# Designing a minibinder against a fungal AB hydrolase-1 protein

The starting design is a 70-residue minibinder modelled against an AB hydrolase-1 domain-containing protein from Hypocreomycetidae, possibly just one domain of it. Every structure and outcome here, however plausible, is computed rather than measured.

Starting design: MRNVYFLIINRRGRLPVFVDLGSDPGEAERILRRIKEEFRRRGQTDVEFIFVENFSLEALERIIDDALRR

Target: MTKSRKSTVNVPHLGGIDAAYLMPEALDNSKPTLILIHGFMMSSEVYDKHYNSTFLKERVNLIGIDLLGHGETRTKNETFTYWDSAIMGLQVMEALGVKRSFVLGTSQGGWVAARMCLLAPDKVRVIR

The two are predicted to dock like this:
């Protein structure tokens, strides 16, 4: 039996989403986080170069999220939009205790990143 | 020699957001306009949009480092 590199967290949107994420190192609350959102037909593994960057790891926590309909993320609701993935992303941040975050989105993940920014302007905030 | 267009979204007191706009300049411009309009419609007016060409992991690393230094 092969173990997945990903963890899951259940979040309430759409009546429950088992959101899969790739977090190569334990969350360090002294650092901000970089949330990585993959593109169409991909999954959080596309960011392996980022996960292995010593420069980034020294400065940020790295968390890649599998979008709805992709990778290991599961929900019973088969009808959703990238707005729904943005809400999911914010709920994952809350569930993991992420307070300050950069977001990088590629292709369709870029729309998710922009929408996370629009939906929760205060969750991606530097205090001061 | 690929041109990869990126949008950096900066807001006062918040960490940057990075959006890959792809490699077609016409599509990149269209996506940029749509993002700006969605921000305007939501009343998000204290936002800086920076259009970047040739975005790379090294560029991302530098921008993150700069943002953390202020």
């Amino acid at each position: 039996m092969t173990k997945s590199r990903k963890s899951t967290v259940n979040v309430p949107h759409l009546g429950g989403i088992d959101a899969a994420y790739l977090m190569p190192e334990a969350l360090d609350n002294s650092k901000p986080t970089l949330i990585l959102i993959h593109g169409f037909m991909m999954s959080s593994e596309v960011y392996d170069k980022h996960y292995n960057s010593t420069f980034l790891k020294e400065r940020v926590n790295l968390i890649g999220i599998d979008l709805l309909g992709h990778g290991e993320t599961r929900t019973k609701n088969e009808t959703f939009t990238y707005w729904d993935s943005a809400i999911m992303g914010l709920q994952v941040m809350e569930a993991l205790g992420v307070k300050r975050s950069f977001v990088l989105g590629t292709s369709q993940g870029g729309w998710v990143a922009a929408r996370m920014c629009l939906l929760a302007p205060d969750k991606v905030r530097v205090i001061r | 020699m690929r041109n990869v267009y990126f949008l950096i979204i900066n807001r006062r007191g918040r960490l940057p957001v990075f959006v890959d706009l792809g490699s077609d300049p016409g599509e990149a411009e269209r996506i940029l306009r749509r993002i700006k309009e969605e921000f305007r419609r939501r009343g998000q007016t204290d936002v800086e949009f920076i259009f970047v060409e040739n975005f790379s992991l090294e560029a991302l690393e530098r921008i993150i480092d700069d943002a953390l230094r202020r």

The binder's second strand pairs with a target strand, with backbone hydrogen bonds from binder Phe18 and Asp20 to target Val103 and Gly105. Its first helix lies along the target helix bearing Trp111, Arg115 and Leu118. Its second helix rests against target Phe55, Leu56, Arg59 and Phe102.

Each variant is made from, and compared with, the best design so far. Substitutions are always in the binder.

## Variant 1

Q: Consider Leu15Pro. Does it raise, lower or preserve predicted binding?

A: Lowers it. Leu15, in the second strand, touches target Arg100, Ser101, Phe102 and Val126. With proline, the complex cannot be modelled reliably. Proline's short ring and missing backbone NH probably suit this strand poorly. Leu15 stays.

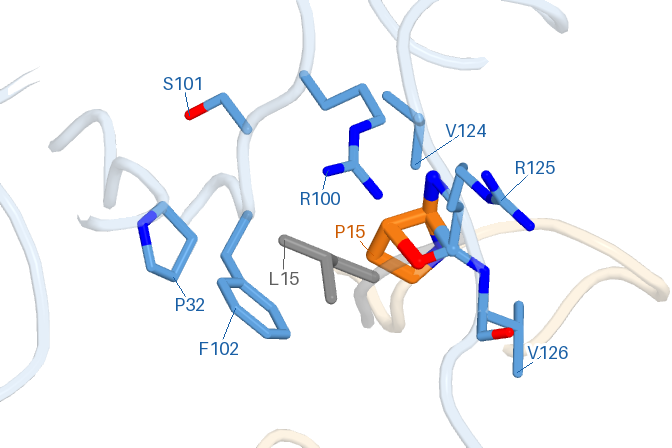
Leu15Pro near target Phe102 and Val126, with the old side chain gray, the new one orange and target residues blue. These views use one predicted model apiece and draw its polar contacts as dashes; some don't hold up in repeat predictions, and the text doesn't count them.

## Variant 2

Q: In which direction does Glu38Leu push predicted binding?

A: Upward. Glu38, in the first helix, forms a salt bridge with target Arg115. Leucine gives that up but nestles against target Trp83, Leu118 and Arg115 itself. Covering this largely nonpolar patch seems worth more than the charge pair. Leu38 is carried forward.

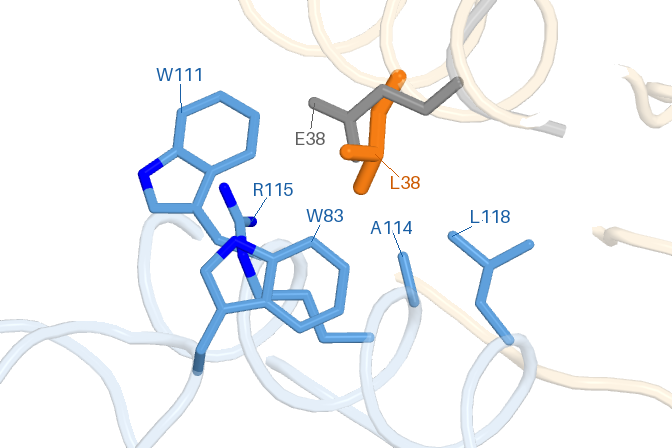
Glu38Leu with target Trp83, Arg115 and Leu118.

## Variant 3

Q: Is Ile64Leu + Leu68Met a predicted improvement over the best design so far?

A: No, it's a large step backward. Both second-helix residues originally touch target Phe102, and Leu68 also reaches target Pro32 and Arg59. The variant has no dependable placement. Both replacements are hydrophobic, so shape may matter here. The pair is dropped.

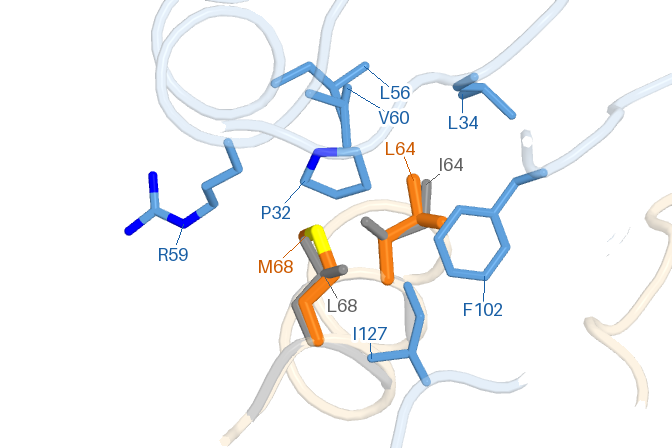
Ile64Leu + Leu68Met near target Pro32, Arg59 and Phe102.

## Variant 4

Q: What's the predicted binding outcome of Leu68Met alone?

A: A reduction. Methionine still meets target Pro32 and Arg59 but loses Phe102, which branched leucine apparently fits better. Binder Asp65 also stops leaning on target Arg59. The loss is smaller than in variant 3, suggesting that Ile64Leu adds harm there. Leu68 stays.

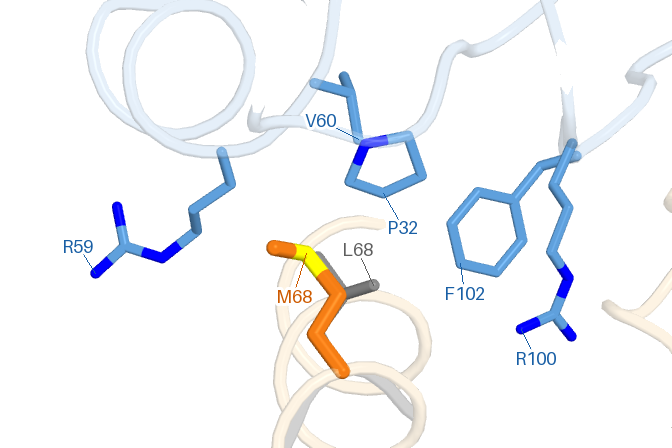
Leu68Met with target Pro32, Arg59 and Phe102.

## Variant 5

Q: Consider Arg14Ser + Leu57Phe. Does the pair raise, lower or preserve predicted binding?

A: Raises it. In the second strand, Arg14 sits near the like-charged target Arg125. Serine removes that charge, hydrogen-bonds to the backbone of target Pro121 and touches Val124. In the second helix, Phe57 keeps leucine's contacts with target Lys49 and His50 and adds Ser53 and Leu56. Less repulsion, broader coverage or both could be responsible. Both are kept.

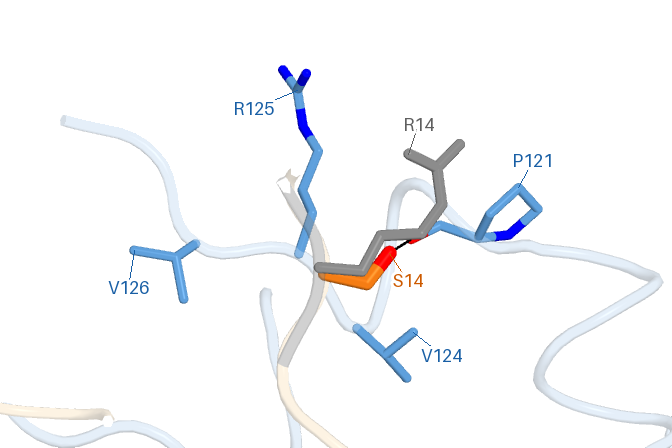
Arg14Ser with target Pro121, Val124 and Arg125.

## Variant 6

Q: In which direction does Leu60Val push predicted binding?

A: Sharply downward. Leu60, in the second helix, only grazes target His50 and Leu104. With valine, no trustworthy arrangement emerges. A shorter side chain may leave a gap, and valine is less suited to helices. Leu60 is retained.

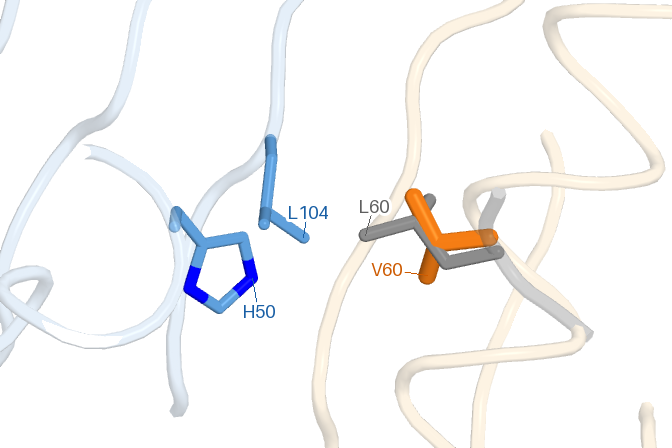
Leu60Val near target His50 and Leu104.

## Variant 7

Q: Is Leu38Ile + Ile64Leu a predicted improvement?

A: No, it's a large step backward. Ile38 keeps target Arg115 but trades Trp83 and Leu118 for Trp111, while Leu64 still touches target Phe102. Binder Val17 and Phe39 lose target Val103 and Cys117, respectively. Altered branching may unsettle the fit, but the blame cannot be divided. Neither is kept.

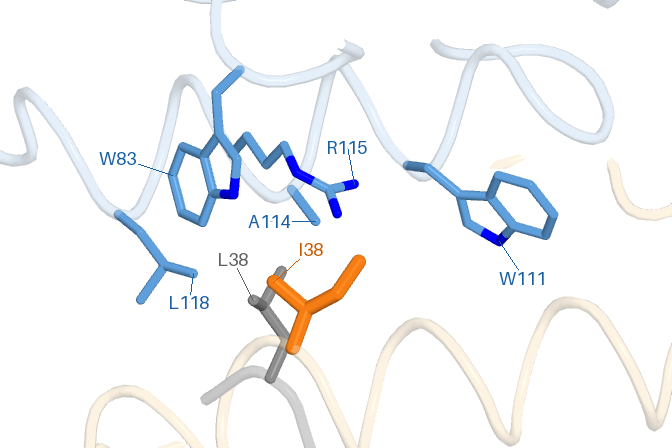
Leu38Ile with target Trp83, Trp111, Arg115 and Leu118.

## Variant 8

Q: What's the predicted binding outcome of Leu15His?

A: A large reduction. Histidine still touches target Ser101, Phe102 and Val124, but loses leucine's contacts with Arg125 and Val126 and its backbone hydrogen bond with Val124. Binder Ile64 also loses target Phe102. Like proline, this polar ring seems a poor match for a spot that accommodates leucine. It is discarded.

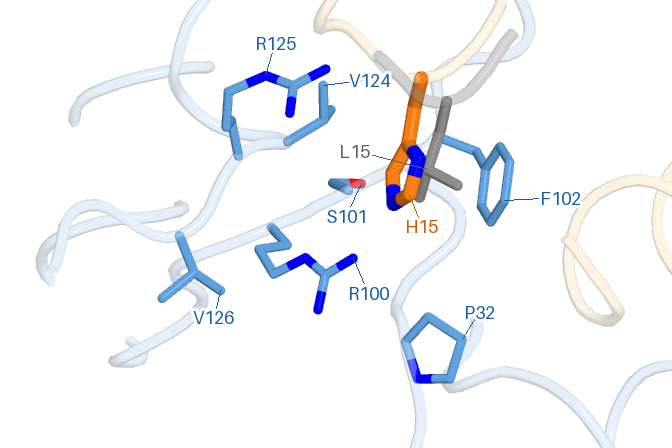
Leu15His with target Phe102, Val124, Arg125 and Val126.

## Variant 9

Q: Consider Val17Tyr + Leu68Lys. Does the pair raise, lower or preserve predicted binding?

A: Lowers it greatly. Val17, in the second strand, tucks against target Val103, Ala113 and Cys117, while Leu68 lies by target Pro32, Arg59 and Phe102. The variant's position on the target is unresolved. Tyrosine may be too bulky, and lysine may be repelled by Arg59. Both are dropped.

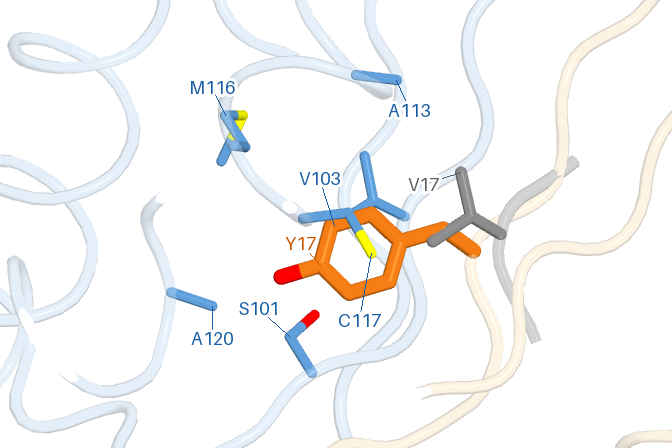
Val17Tyr near target Val103, Ala113 and Cys117.

## Variant 10

Q: In which direction does Leu60Phe push predicted binding?

A: Upward. Where leucine only brushes target His50 and Leu104, phenylalanine settles against them and reaches Leu34 and Leu56. Binder Ile64 also gains target Leu56, although binder Ser14 and Leu15 lose hydrogen bonds. Together with the valine result, this suggests a mostly hydrophobic hollow that rewards filling. Phe60 is carried forward.

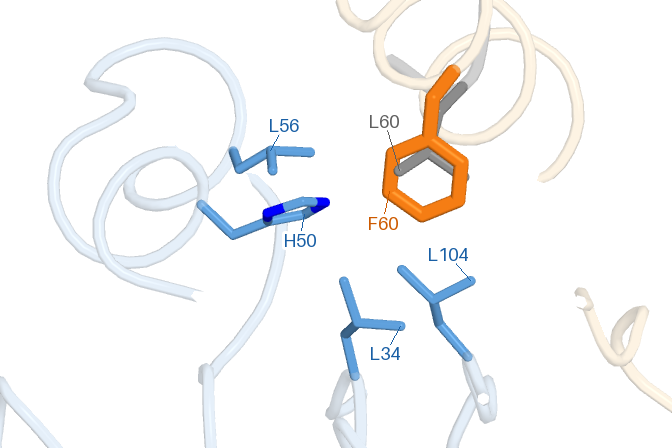
Leu60Phe with target Leu34, His50, Leu56 and Leu104.

## Variant 11

Q: Is Ile35Leu a predicted improvement?

A: No, it's a step backward. Ile35, in the first helix, touches target Trp111 and Ala114, whereas leucine keeps only Trp111. Binder Val17 loses target Val103, and regained contacts at binder Leu15 do not compensate. Isoleucine's branch near the backbone probably fits this surface better, and Ile35 stays.

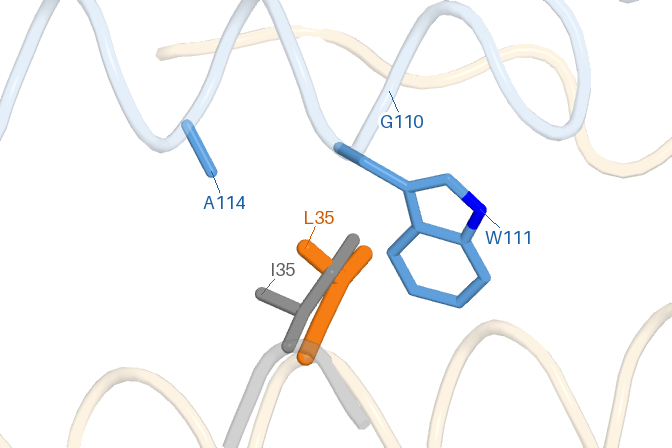
Ile35Leu with target Trp111 and Ala114.

## Variant 12

Q: What's the predicted binding outcome of Phe18Tyr + Ile31Ala?

A: A reduction. Tyr18 preserves phenylalanine's contacts with target Phe102 and Leu104, along with the strand pairing. In the first helix, Ile31 lies against target Ser107 and Trp111, but alanine scarcely reaches Trp111. Binder Ile35 also loses target Ala114. The contacts point toward the smaller side chain, though tyrosine's hydroxyl could contribute. Neither is kept.

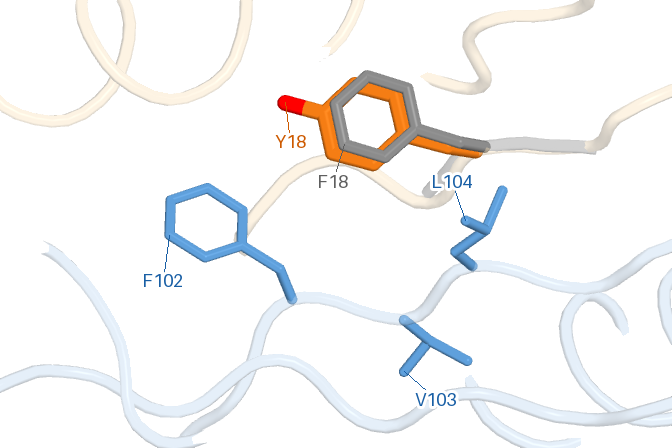
Phe18Tyr with target Phe102, Val103 and Leu104.

## Variant 13

Q: Consider Phe18Lys. Does it raise, lower or preserve predicted binding?

A: Lowers it greatly. Phe18 covers target Phe102 and Leu104 at the heart of the strand pairing. With lysine, the binder cannot be placed with any certainty. Putting a charge against these nonpolar side chains is probably costly. Phe18 stays.

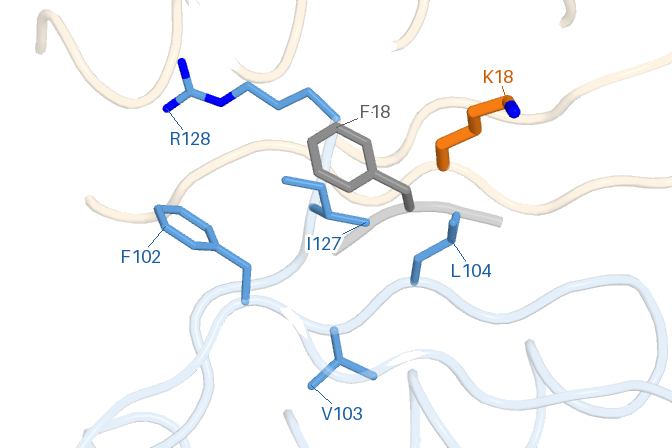
Phe18Lys near target Phe102, Val103 and Leu104.

## Variant 14

Q: In which direction does Phe39Trp + Glu61Arg push predicted binding?

A: Sharply downward. In the first helix, Trp39 keeps phenylalanine's contacts with target Ala114, Cys117 and Leu118, but binder Leu38 and Gln44 lose Leu118. In the second helix, Arg61 keeps target Phe55 but forfeits glutamate's contact with Leu56 and hydrogen bond to Ser53. Crowding, the lost bond or both may be responsible. The pair is dropped.

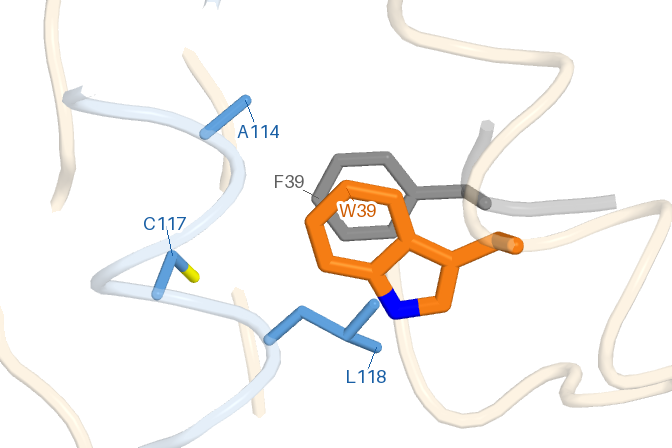
Phe39Trp with target Ala114, Cys117 and Leu118.

## Variant 15

Q: Is Pro16Asp + Asp65Glu a predicted improvement?

A: Yes, an improvement. Pro16, in the second strand, touches target Phe102. Aspartate instead forms a backbone hydrogen bond with target Val103, bonds to the backbone of Val126 and lies against Arg125. In the second helix, Glu65 retains aspartate's contact with target Phe55 and salt bridge to Arg59. Extended strand pairing is a plausible cause, but neither substitution is tested alone. Both are kept.

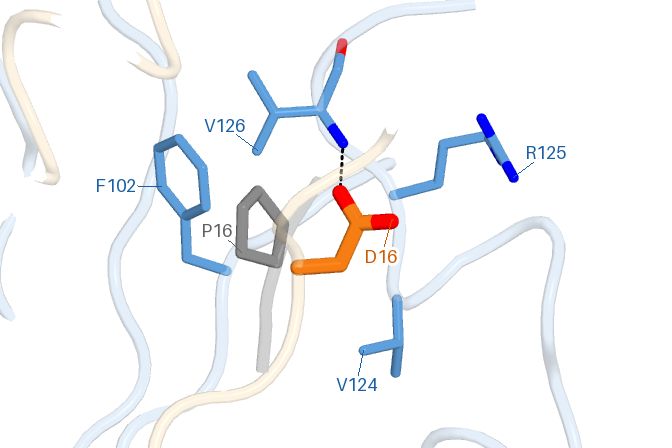
Pro16Asp with target Phe102, Arg125 and Val126.

## Variant 16

Q: What's the predicted binding outcome of Asp20Thr + Arg34Ile?

A: A large reduction. Thr20 keeps the strand's backbone bonds with target Gly105 and Ser107 but loses Thr106. In the first helix, Ile34 still touches target Trp111 and removes a like charge near Arg115. Binder Arg11 loses its hydrogen bond to target Val124. These modest changes do not explain so large a drop. Neither is kept.

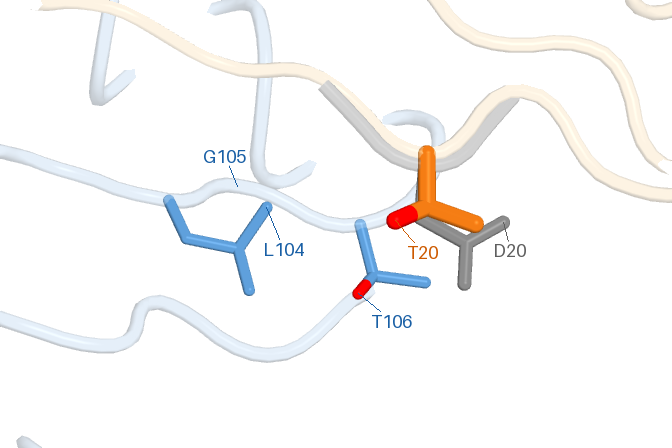
Asp20Thr with target Gly105 and Thr106.

## Variant 17

Q: Consider Asp16Trp + Phe39Met. Does the pair raise, lower or preserve predicted binding?

A: Lowers it greatly. Trp16 keeps the backbone bond with target Val103 and touches Phe102, but gives up Arg125 and Val126. Met39 keeps target Ala114 and Leu118 but loses Cys117. Binder Arg11 also loses target Cys117 and Val124. Either lost polar contacts or poorer nonpolar fit could account for this. Both are dropped.

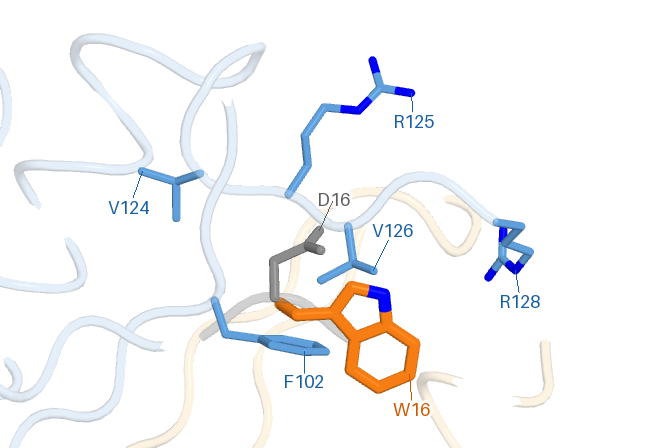
Asp16Trp with target Phe102, Arg125 and Val126.

## The best design

The overall best is variant 15, carrying Arg14Ser + Pro16Asp + Glu38Leu + Leu57Phe + Leu60Phe + Asp65Glu. It is predicted to bind far better than the start, and its interface is modelled with confidence.

Final design: MRNVYFLIINRRGSLDVFVDLGSDPGEAERILRRIKELFRRRGQTDVEFIFVENFSFEAFERIIEDALRR

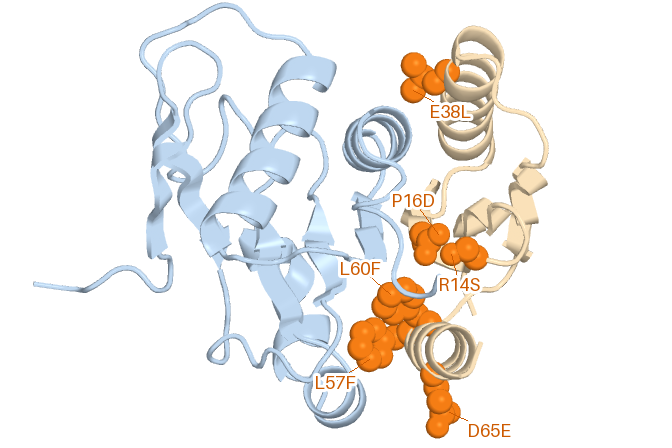
The whole final complex, with the target pale blue, the binder pale orange and side chains that differ from the start as orange spheres.

## What this target wants

The predictions favor a binder strand paired with target Val103, Gly105 and Ser107, presenting compact Val17 to target Ala113 and Cys117 and aromatic Phe18 to target Phe102 and Leu104.

They favor closely fitted hydrophobic side chains on both helices. Binder Ile31, Ile35, Leu38 and Phe39 cover the target surface from Trp111 to Leu118. Binder Phe60 fills the hollow by target Leu34 and Leu104, while binder Ile64 and Leu68 rest on target Phe102.

Around this core, the favored design places Ser14 and Asp16 near target Arg125, Phe57 by target His50, Glu61 by target Ser53 and Glu65 by target Arg59. The evidence for these comes from paired substitutions, so their individual worth is uncertain.

The predictions argue against proline or histidine at binder position 15, lysine at 18 and a smaller side chain at 60. Even conservative swaps deserve caution: Ile35Leu and Leu68Met each lower predicted binding alone, suggesting that shape matters as well as hydrophobicity.